The target is a lytic transglycosylase domain-containing protein from Xanthomonas, possibly just one of its domains.

Target sequence: MLLEFMDLAQQCAPTVAPQTMAALVQVESGFNPYAVGVVDGRLARQPVNLEEAVATAQQLEAGGWNFSLGIAQVNRHNLPKYKLTYAQAFDACANLRVGRD

Starting nanobody, numbered sequentially along the chain: QVQLQESGGGLVQAGGSLRLSCTASGRTSGIDVVGWFRQAPGKDREFVAAIQWGGGRTDNAGSVKGRFTISRDNAKNTVYLQMNSLKPEDTAVYYCAALAPPEPGSRVFKLYWGQGTQVTVSS

Computed backbone of the complex, before any changes:
Amino acid sequence: MLLEFMDLAQQCAPTVAPQTMAALVQVESGFNPYAVGVVDGRLARQPVNLEEAVATAQQLEAGGWNFSLGIAQVNRHNLPKYKLTYAQAFDACANLRVGRD
Amino acid sequence: QVQLQESGGGLVQAGGSLRLSCTASGRTSGIDVVGWFRQAPGKDREFVAAIQWGGGRTDNAGSVKGRFTISRDNAKNTVYLQMNSLKPEDTAVYYCAALAPPEPGSRVFKLYWGQGTQVTVSS
Repeated sequence: MLLEFMDLAQQCAPTVAPQTMAALVQVESGFNPYAVGVVDGRLARQPVNLEEAVATAQQLEAGGWNFSLGIAQVNRHNLPKYKLTYAQAFDACANLRVGRD
Repeated sequence: QVQLQESGGGLVQAGGSLRLSCTASGRTSGIDVVGWFRQAPGKDREFVAAIQWGGGRTDNAGSVKGRFTISRDNAKNTVYLQMNSLKPEDTAVYYCAALAPPEPGSRVFKLYWGQGTQVTVSS
């Protein structure tokens, strides 16, 4: 887990030291690439796969909620700037790249 | 706490129309959003449309734009998906889902699912 994460962080967000990225990701999601954090709320259970995560994000958007997605908890309002779909935002590499910014 | 029952699925010819219903029971006053998803054989479940329970806002997936309309009947605790100009690629099991708190007034959300209804579009 941690060694594999260090390699991913180096590839996907090379401008940040992998140890710094690991500390951030631990705090943000506990290394859960499917994590969804609701602003002023929470989920009863976090998604455990991509299908569930995307369905949850779609329903939260339809309800007008603000939320953050993925391993680095990228806010949903940043996704259009990087032209990411919800499914792509849960990809750990894409999430780390955007979360670095 | 929220139960969802889909109905209205069946076999229809391409170009035809079908209306799906999703009836909610239990603690329906807390429902925030109801949506429709579909799953074709060998594919992941995908978003189709959603409507705020209180009315107003609707969202549709691009793949069904202009063909499907989501609506709600206030008196019946029911959400409809009107499907027009049906195509064979619309063949799937259609699921309704509700975003709601397990406890009334809570800001803890859970996604509830129905059992699904089969839609088959023949060419």

All structures and binding effects described here are computed predictions, not experimental findings.

Trial 1. What do Gly35Ala in the binder's CDR1, and Leu99Ile and Phe109Tyr in CDR3, do to binding?

Result: They greatly weaken predicted binding, and no reliable complex emerges. In the starting design, Gly35 grazes target Gln59, Leu99 packs against target Gln59 and Leu60, and Phe109 rests on target Trp65. An added methyl, a shifted branch or a new hydroxyl could each disturb this fit.

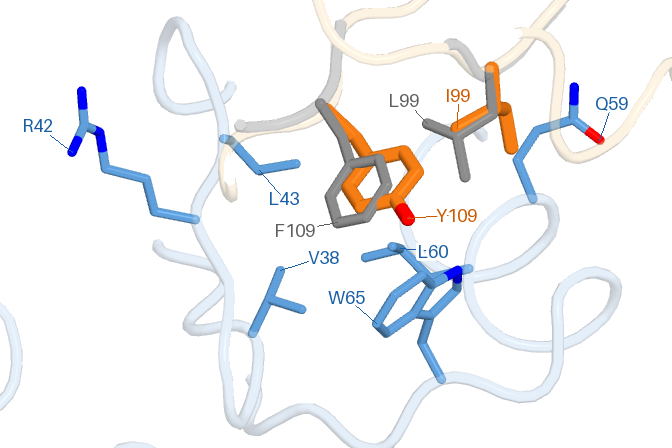
Phe109Tyr and Leu99Ile are overlaid on the earlier pose near target Gln59, Leu60 and Trp65, with old side chains gray, new ones orange and target residues blue. In every panel, a dashed line is a polar contact in that particular model; the text goes by what most predictions agree on, which may be fewer bonds.

Trial 2. Is Phe109Leu on its own a downgrade from the starting design?

Result: No, a predicted upgrade, and it becomes the current lead. Like phenylalanine, leucine packs against target Trp65 while its backbone hydrogen-bonds to the backbone of target Arg42 and Ala44. Since the partners are unchanged, the smaller, more flexible hydrophobic side chain may simply fit better.

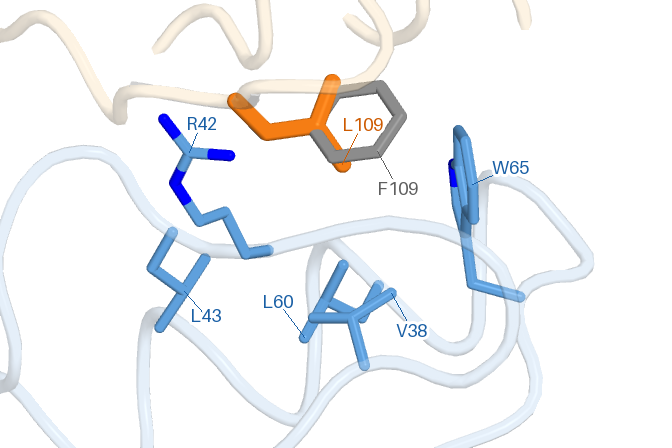
Phe109Leu is shown with target Arg42, Leu43, Leu60 and Trp65.

Trial 3. Do Asp32Met in CDR1 and Leu109Trp leave binding unchanged?

Result: No, predicted binding falls sharply, with no dependable pose. Methionine gives up the carboxylate through which Asp32 hydrogen-bonds to target Trp65, and tryptophan puts a large double ring where leucine meets that same residue. Either could be responsible.

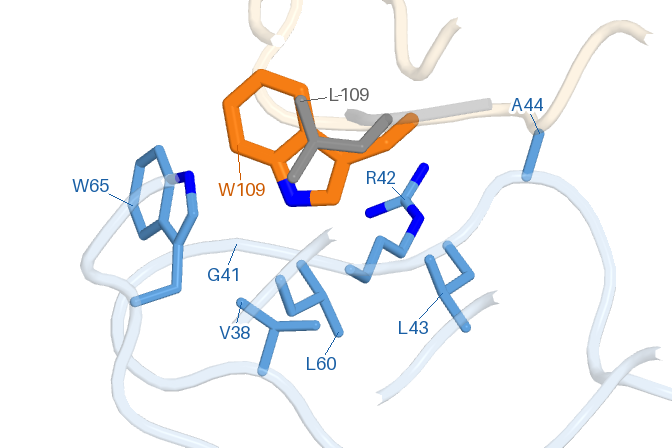
Leu109Trp is shown with target Arg42, Leu43, Leu60 and Trp65.

Trial 4. What do the CDR3 edits Arg107Phe and Leu109Trp do to binding?

Result: They weaken it severely in the model, leaving the binder's placement uncertain. In the current lead, Arg107 hydrogen-bonds to the backbone of target Asp40, pairs backbone to backbone with target Arg42 and leans on target Trp65. A phenyl ring has no hydrogen-bond donor to offer, and Trp109 may add crowding.

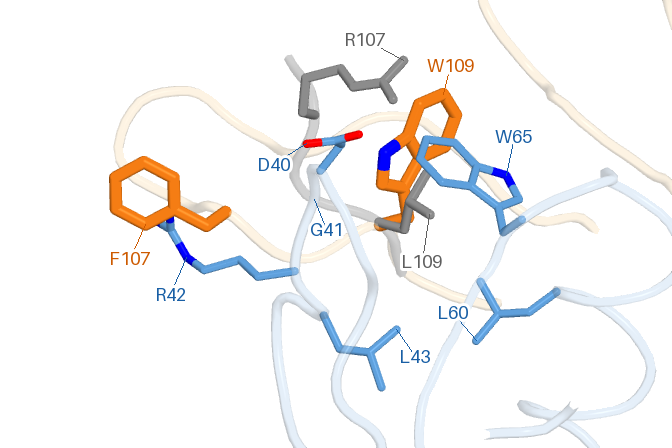
Arg107Phe and Leu109Trp are overlaid on the earlier pose beside target Asp40, Arg42 and Trp65.

Trial 5. Should the variant with Arg107Thr and Leu109Tyr be considered a downgrade from the current lead?

Result: Yes, a large predicted downgrade, without a trustworthy pose. Threonine is polar but probably too short to reproduce arginine's contacts with target Asp40 and Trp65. Every variant so far with tyrosine or tryptophan at binder position 109 fares badly, suggesting limited room, although each carries other edits too.

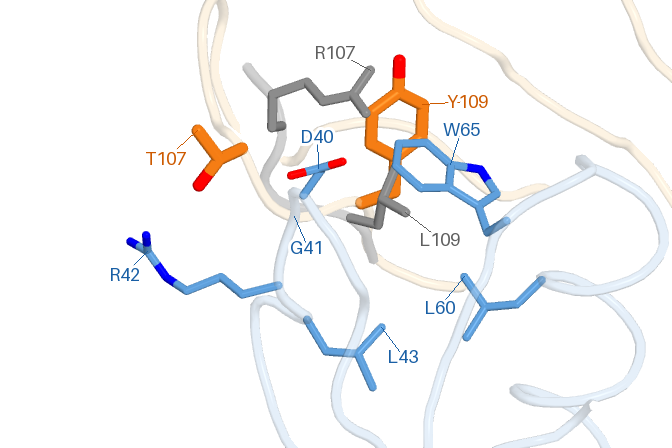
Leu109Tyr and Arg107Thr are overlaid on the earlier pose beside target Asp40, Arg42 and Trp65.

Trial 6. Does binding stay the same with Gly35Asn plus Ala50Tyr and Gln52Leu in CDR2?

Result: No, computed binding drops steeply, and no clear pose is found. In the current lead, Gly35 and Ala50 lightly touch target Gln59, Ala50 also brushes target Ala62, and Gln52 hydrogen-bonds to the Ala62 backbone. Larger side chains may crowd this helix, and leucine lacks glutamine's hydrogen-bonding amide.

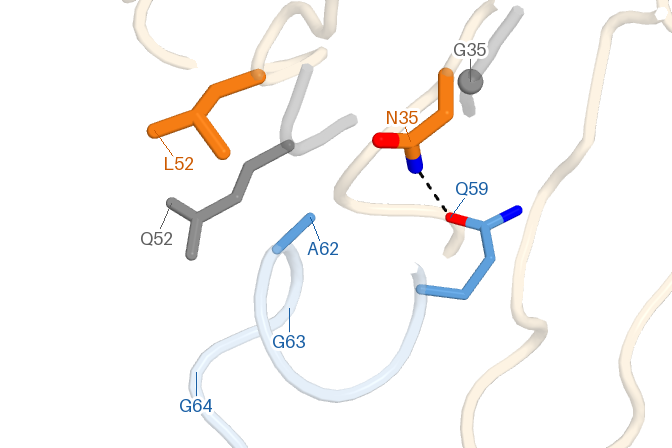
Gln52Leu and Gly35Asn are shown with target Gln59, Ala62 and Gly63.

Trial 7. What do Asp32Glu in CDR1 and Pro102Ile in CDR3 do to binding?

Result: They strengthen predicted binding, and both pass into the current lead. Glu32 keeps the hydrogen bond to target Trp65 and now packs against it too, plausibly thanks to its extra methylene. Ile102, like the proline, only skims target Ala44. The contacts point toward Glu32, but neither edit is tested alone.

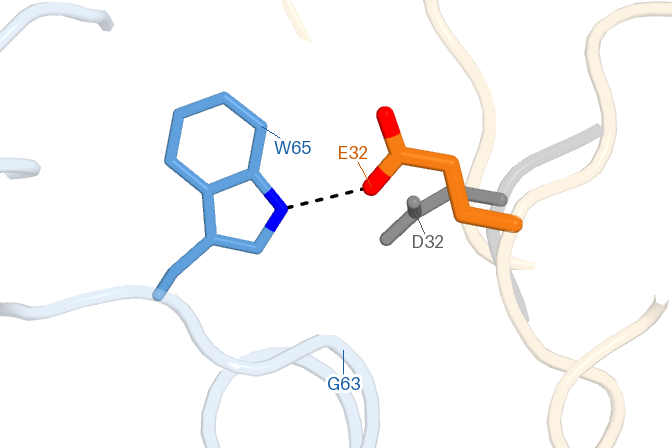
Asp32Glu is shown with target Gly63 and Trp65.

Trial 8. Is the variant with Val33Asp and Gly35Thr in CDR1 and Leu111Phe in CDR3 a step down from the current lead?

Result: Yes, a big step down in the prediction, with no convincing complex. Val33 normally packs against target Ala62, a nonpolar partner poorly suited to aspartate's charge. Leu111 lies against target Ala55 and Gln59, so enlarging both it and Gly35 may squeeze Gln59.

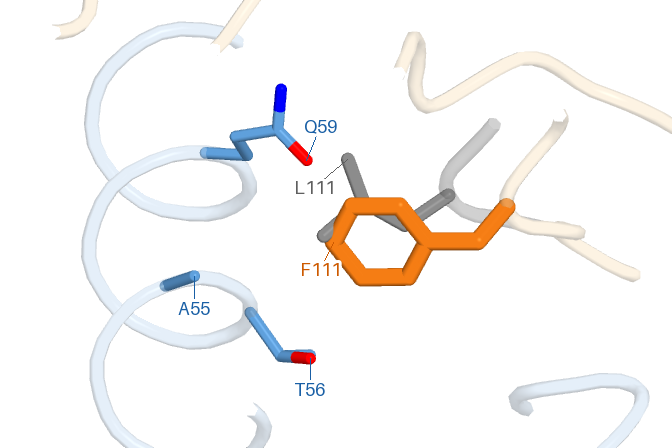
Leu111Phe is shown with target Ala55, Thr56 and Gln59.

Trial 9. Do Gly35Gln and Leu111Ser leave binding unchanged?

Result: No, modelled binding goes down. Gln35 packs against target Gln59 and Ser111 hydrogen-bonds to it. However, leucine's packing on target Ala55 and Gln59 is gone, as is the hydrogen bond from the backbone of binder Ala97 to Gln59. The new contacts apparently fail to repay those losses.

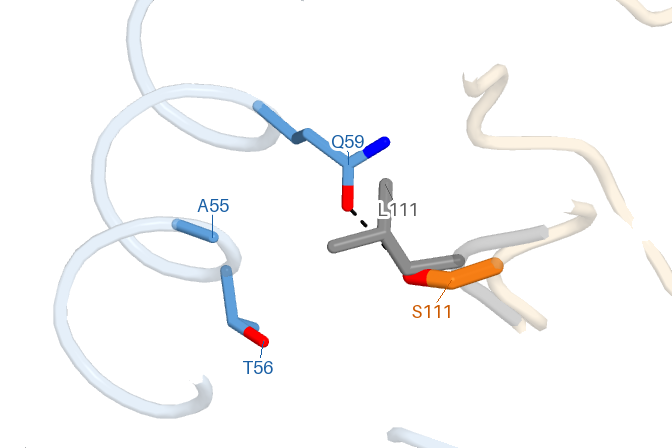
Leu111Ser is shown with target Ala55, Thr56 and Gln59.

Trial 10. What do Val33Ile in CDR1, Arg57Asn in CDR2 and Val108Trp in CDR3 do to binding?

Result: They are predicted to weaken it greatly, and the pose becomes unreliable. Arg57 has no stable contact in the current lead, whereas Val33 meets target Ala62 and Val108 meets target Arg42 and Ala44. Extra bulk at either valine, especially tryptophan's, is a plausible but unproven cause.

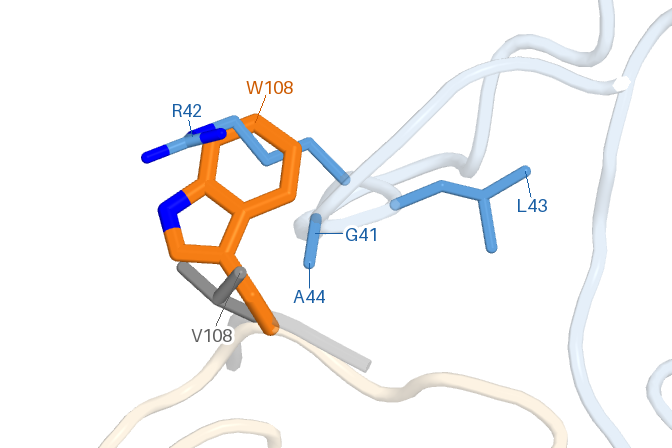
Val108Trp is overlaid on the earlier pose beside target Arg42, Leu43 and Ala44.

Trial 11. Does combining Glu32Ala with Val108Thr and Lys110Glu in CDR3 amount to a downgrade?

Result: Yes, a predicted downgrade. Ala32 still packs against target Trp65 but loses the hydrogen bond. Thr108 keeps valine's contacts, Glu110 sits closer against target Ala44 than lysine does, and binder Leu99 gains contact with Trp65. The missing hydrogen bond may outweigh the added packing, though the charge reversal at 110 could also matter.

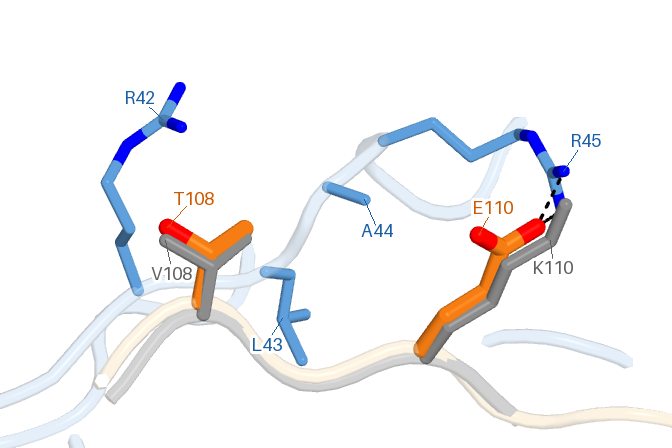
Val108Thr and Lys110Glu are shown with target Arg42, Ala44 and Arg45.

Trial 12. Does Val108Thr alone leave binding unchanged?

Result: Yes, predicted binding is essentially unchanged, and the current lead stays. Threonine, shaped much like valine, preserves the packing on target Arg42 and Ala44 and adds a hydrogen bond to Arg42 without evident benefit. This suggests that the previous trial's decline comes from its other edits.

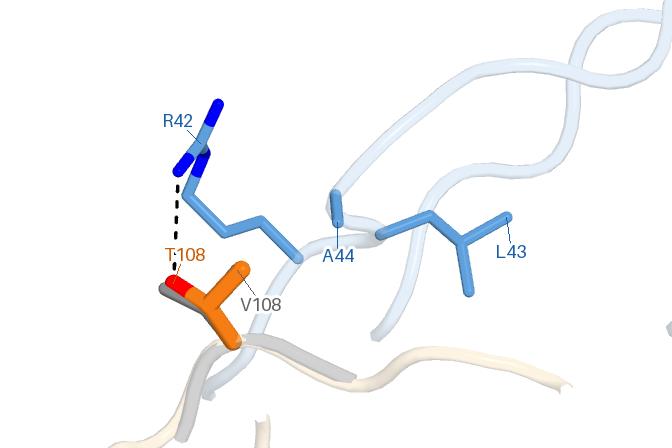
Val108Thr is shown with target Arg42, Leu43 and Ala44.

Trial 13. What do Leu99His and Val108Ala do to binding?

Result: They weaken computed binding drastically, leaving no credible pose. Histidine brings a polar ring to the spot where leucine packs against target Gln59 and Leu60, while alanine offers target Arg42 and Ala44 less surface than valine. Their separate effects are unknown.

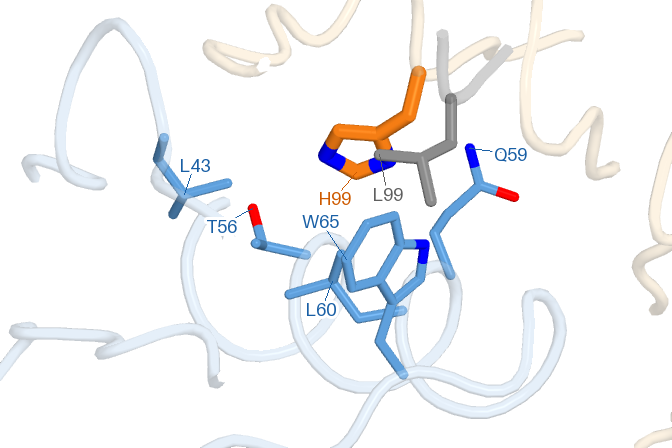
Leu99His is shown with target Gln59, Leu60 and Trp65.

Trial 14. Should Gly54Tyr in CDR2, together with Pro101Ser and Val108Thr in CDR3, be considered a downgrade?

Result: No, a predicted upgrade, and all three join the current lead. Positions 54 and 101 make no lasting target contact before or after, and Thr108 packs as valine does. Elsewhere, binder Arg57 regains a hydrogen bond to the backbone of target Glu61, present in the starting design, and packs against target Ala62. Since Val108Thr alone is neutral, the other edits may help indirectly by reshaping the loops.

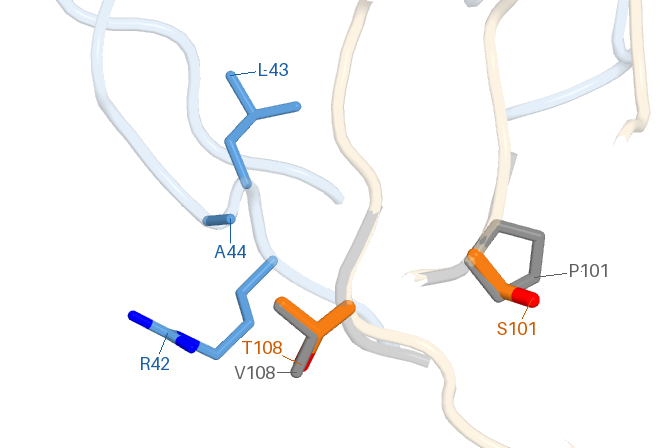
Val108Thr and Pro101Ser are shown with target Arg42, Leu43 and Ala44.

Trial 15. Does Leu99Asn leave binding unchanged?

Result: No, predicted binding goes down. Asparagine retains the contact with target Gln59 but loses the one with target Leu60. Its polar amide is probably a poor substitute for leucine's methyl groups beside that hydrophobic residue.

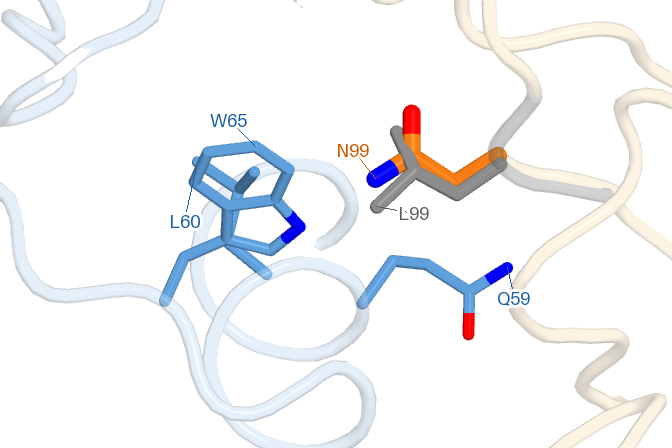
Leu99Asn is shown with target Gln59, Leu60 and Trp65.

Trial 16. What do Gln52Tyr, Leu99Phe and Arg107Met do to binding?

Result: They greatly weaken modelled binding, and no pose can be trusted. Tyrosine removes the amide that hydrogen-bonds to the backbone of target Ala62, and phenylalanine adds bulk against target Gln59 and Leu60. Methionine might mimic arginine's packing on target Asp40 and Trp65, but not its hydrogen bond to the Asp40 backbone. Any of these could contribute.

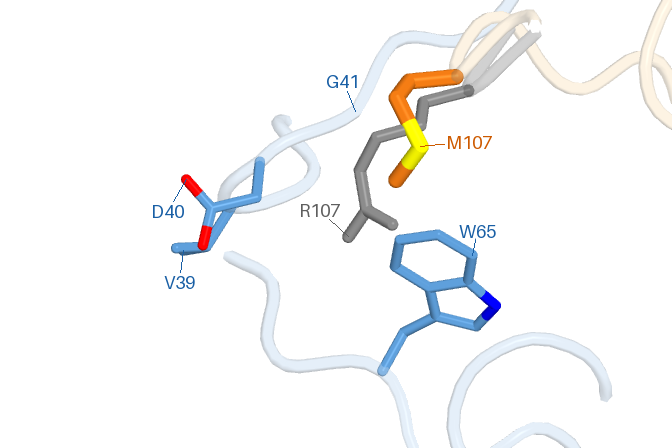
Arg107Met is shown with target Val39, Asp40 and Trp65.

Trial 17. Is Leu99Glu a downgrade from the current lead?

Result: Yes, a large predicted downgrade. Glutamate packs against target Gln59 and Leu60 just as leucine does, so the contacts alone do not explain the drop. Burying a charge in a hydrophobic spot is the likely cost, which would also fit the milder loss with neutral asparagine.

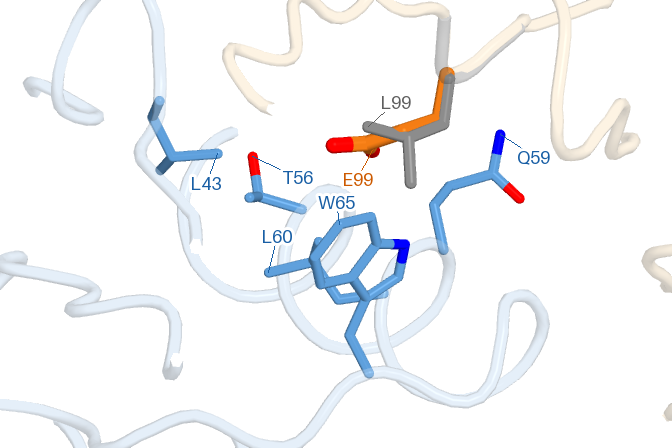
Leu99Glu is shown with target Gln59, Leu60 and Trp65.

The best design overall comes from trial 14 and carries Asp32Glu, Gly54Tyr, Pro101Ser, Pro102Ile, Val108Thr and Phe109Leu. It is predicted to bind far better than the starting design, with a confidently modelled interface.

Its sequence: QVQLQESGGGLVQAGGSLRLSCTASGRTSGIEVVGWFRQAPGKDREFVAAIQWYGGRTDNAGSVKGRFTISRDNAKNTVYLQMNSLKPEDTAVYYCAALASIEPGSRTLKLYWGQGTQVTVSS

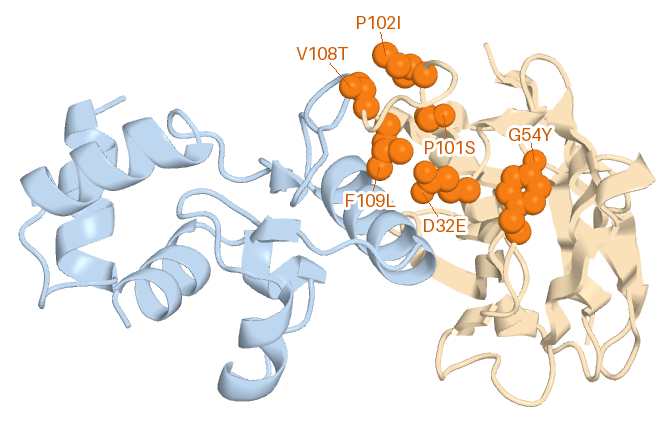
The whole final complex shows the target in pale blue and the binder in pale orange, with side chains that differ from the start as orange spheres.

Along the target's loops, the predictions favor a CDR3 whose backbone pairs with target Arg42 and Ala44. They favor leucine over phenylalanine at binder position 109, valine or threonine at 108, and a long hydrogen-bond donor, Arg107, reaching target Asp40. Glu32 appears well suited to target Trp65, offering both packing and a hydrogen bond.

Along the target's helix, they favor medium-sized hydrophobic side chains: binder Leu99 against Gln59 and Leu60, Leu111 against Ala55 and Gln59, and Val33 against Ala62. Binder Gln52 and Arg57 hydrogen-bond to the target backbone, Arg57 forms a salt bridge with target Glu61, and the Ala97 backbone holds target Gln59. In the framework, Phe37, Phe47 and Trp113 cover the helix, and binder Arg45 forms a salt bridge with target Glu51.

The predictions argue most directly against a polar or charged side chain at binder position 99. On evidence from combined edits only, they also discourage large aromatics at 108 and 109, enlarging Gly35, replacing Leu111, and giving up the hydrogen-bonding side chains at 32, 52 and 107.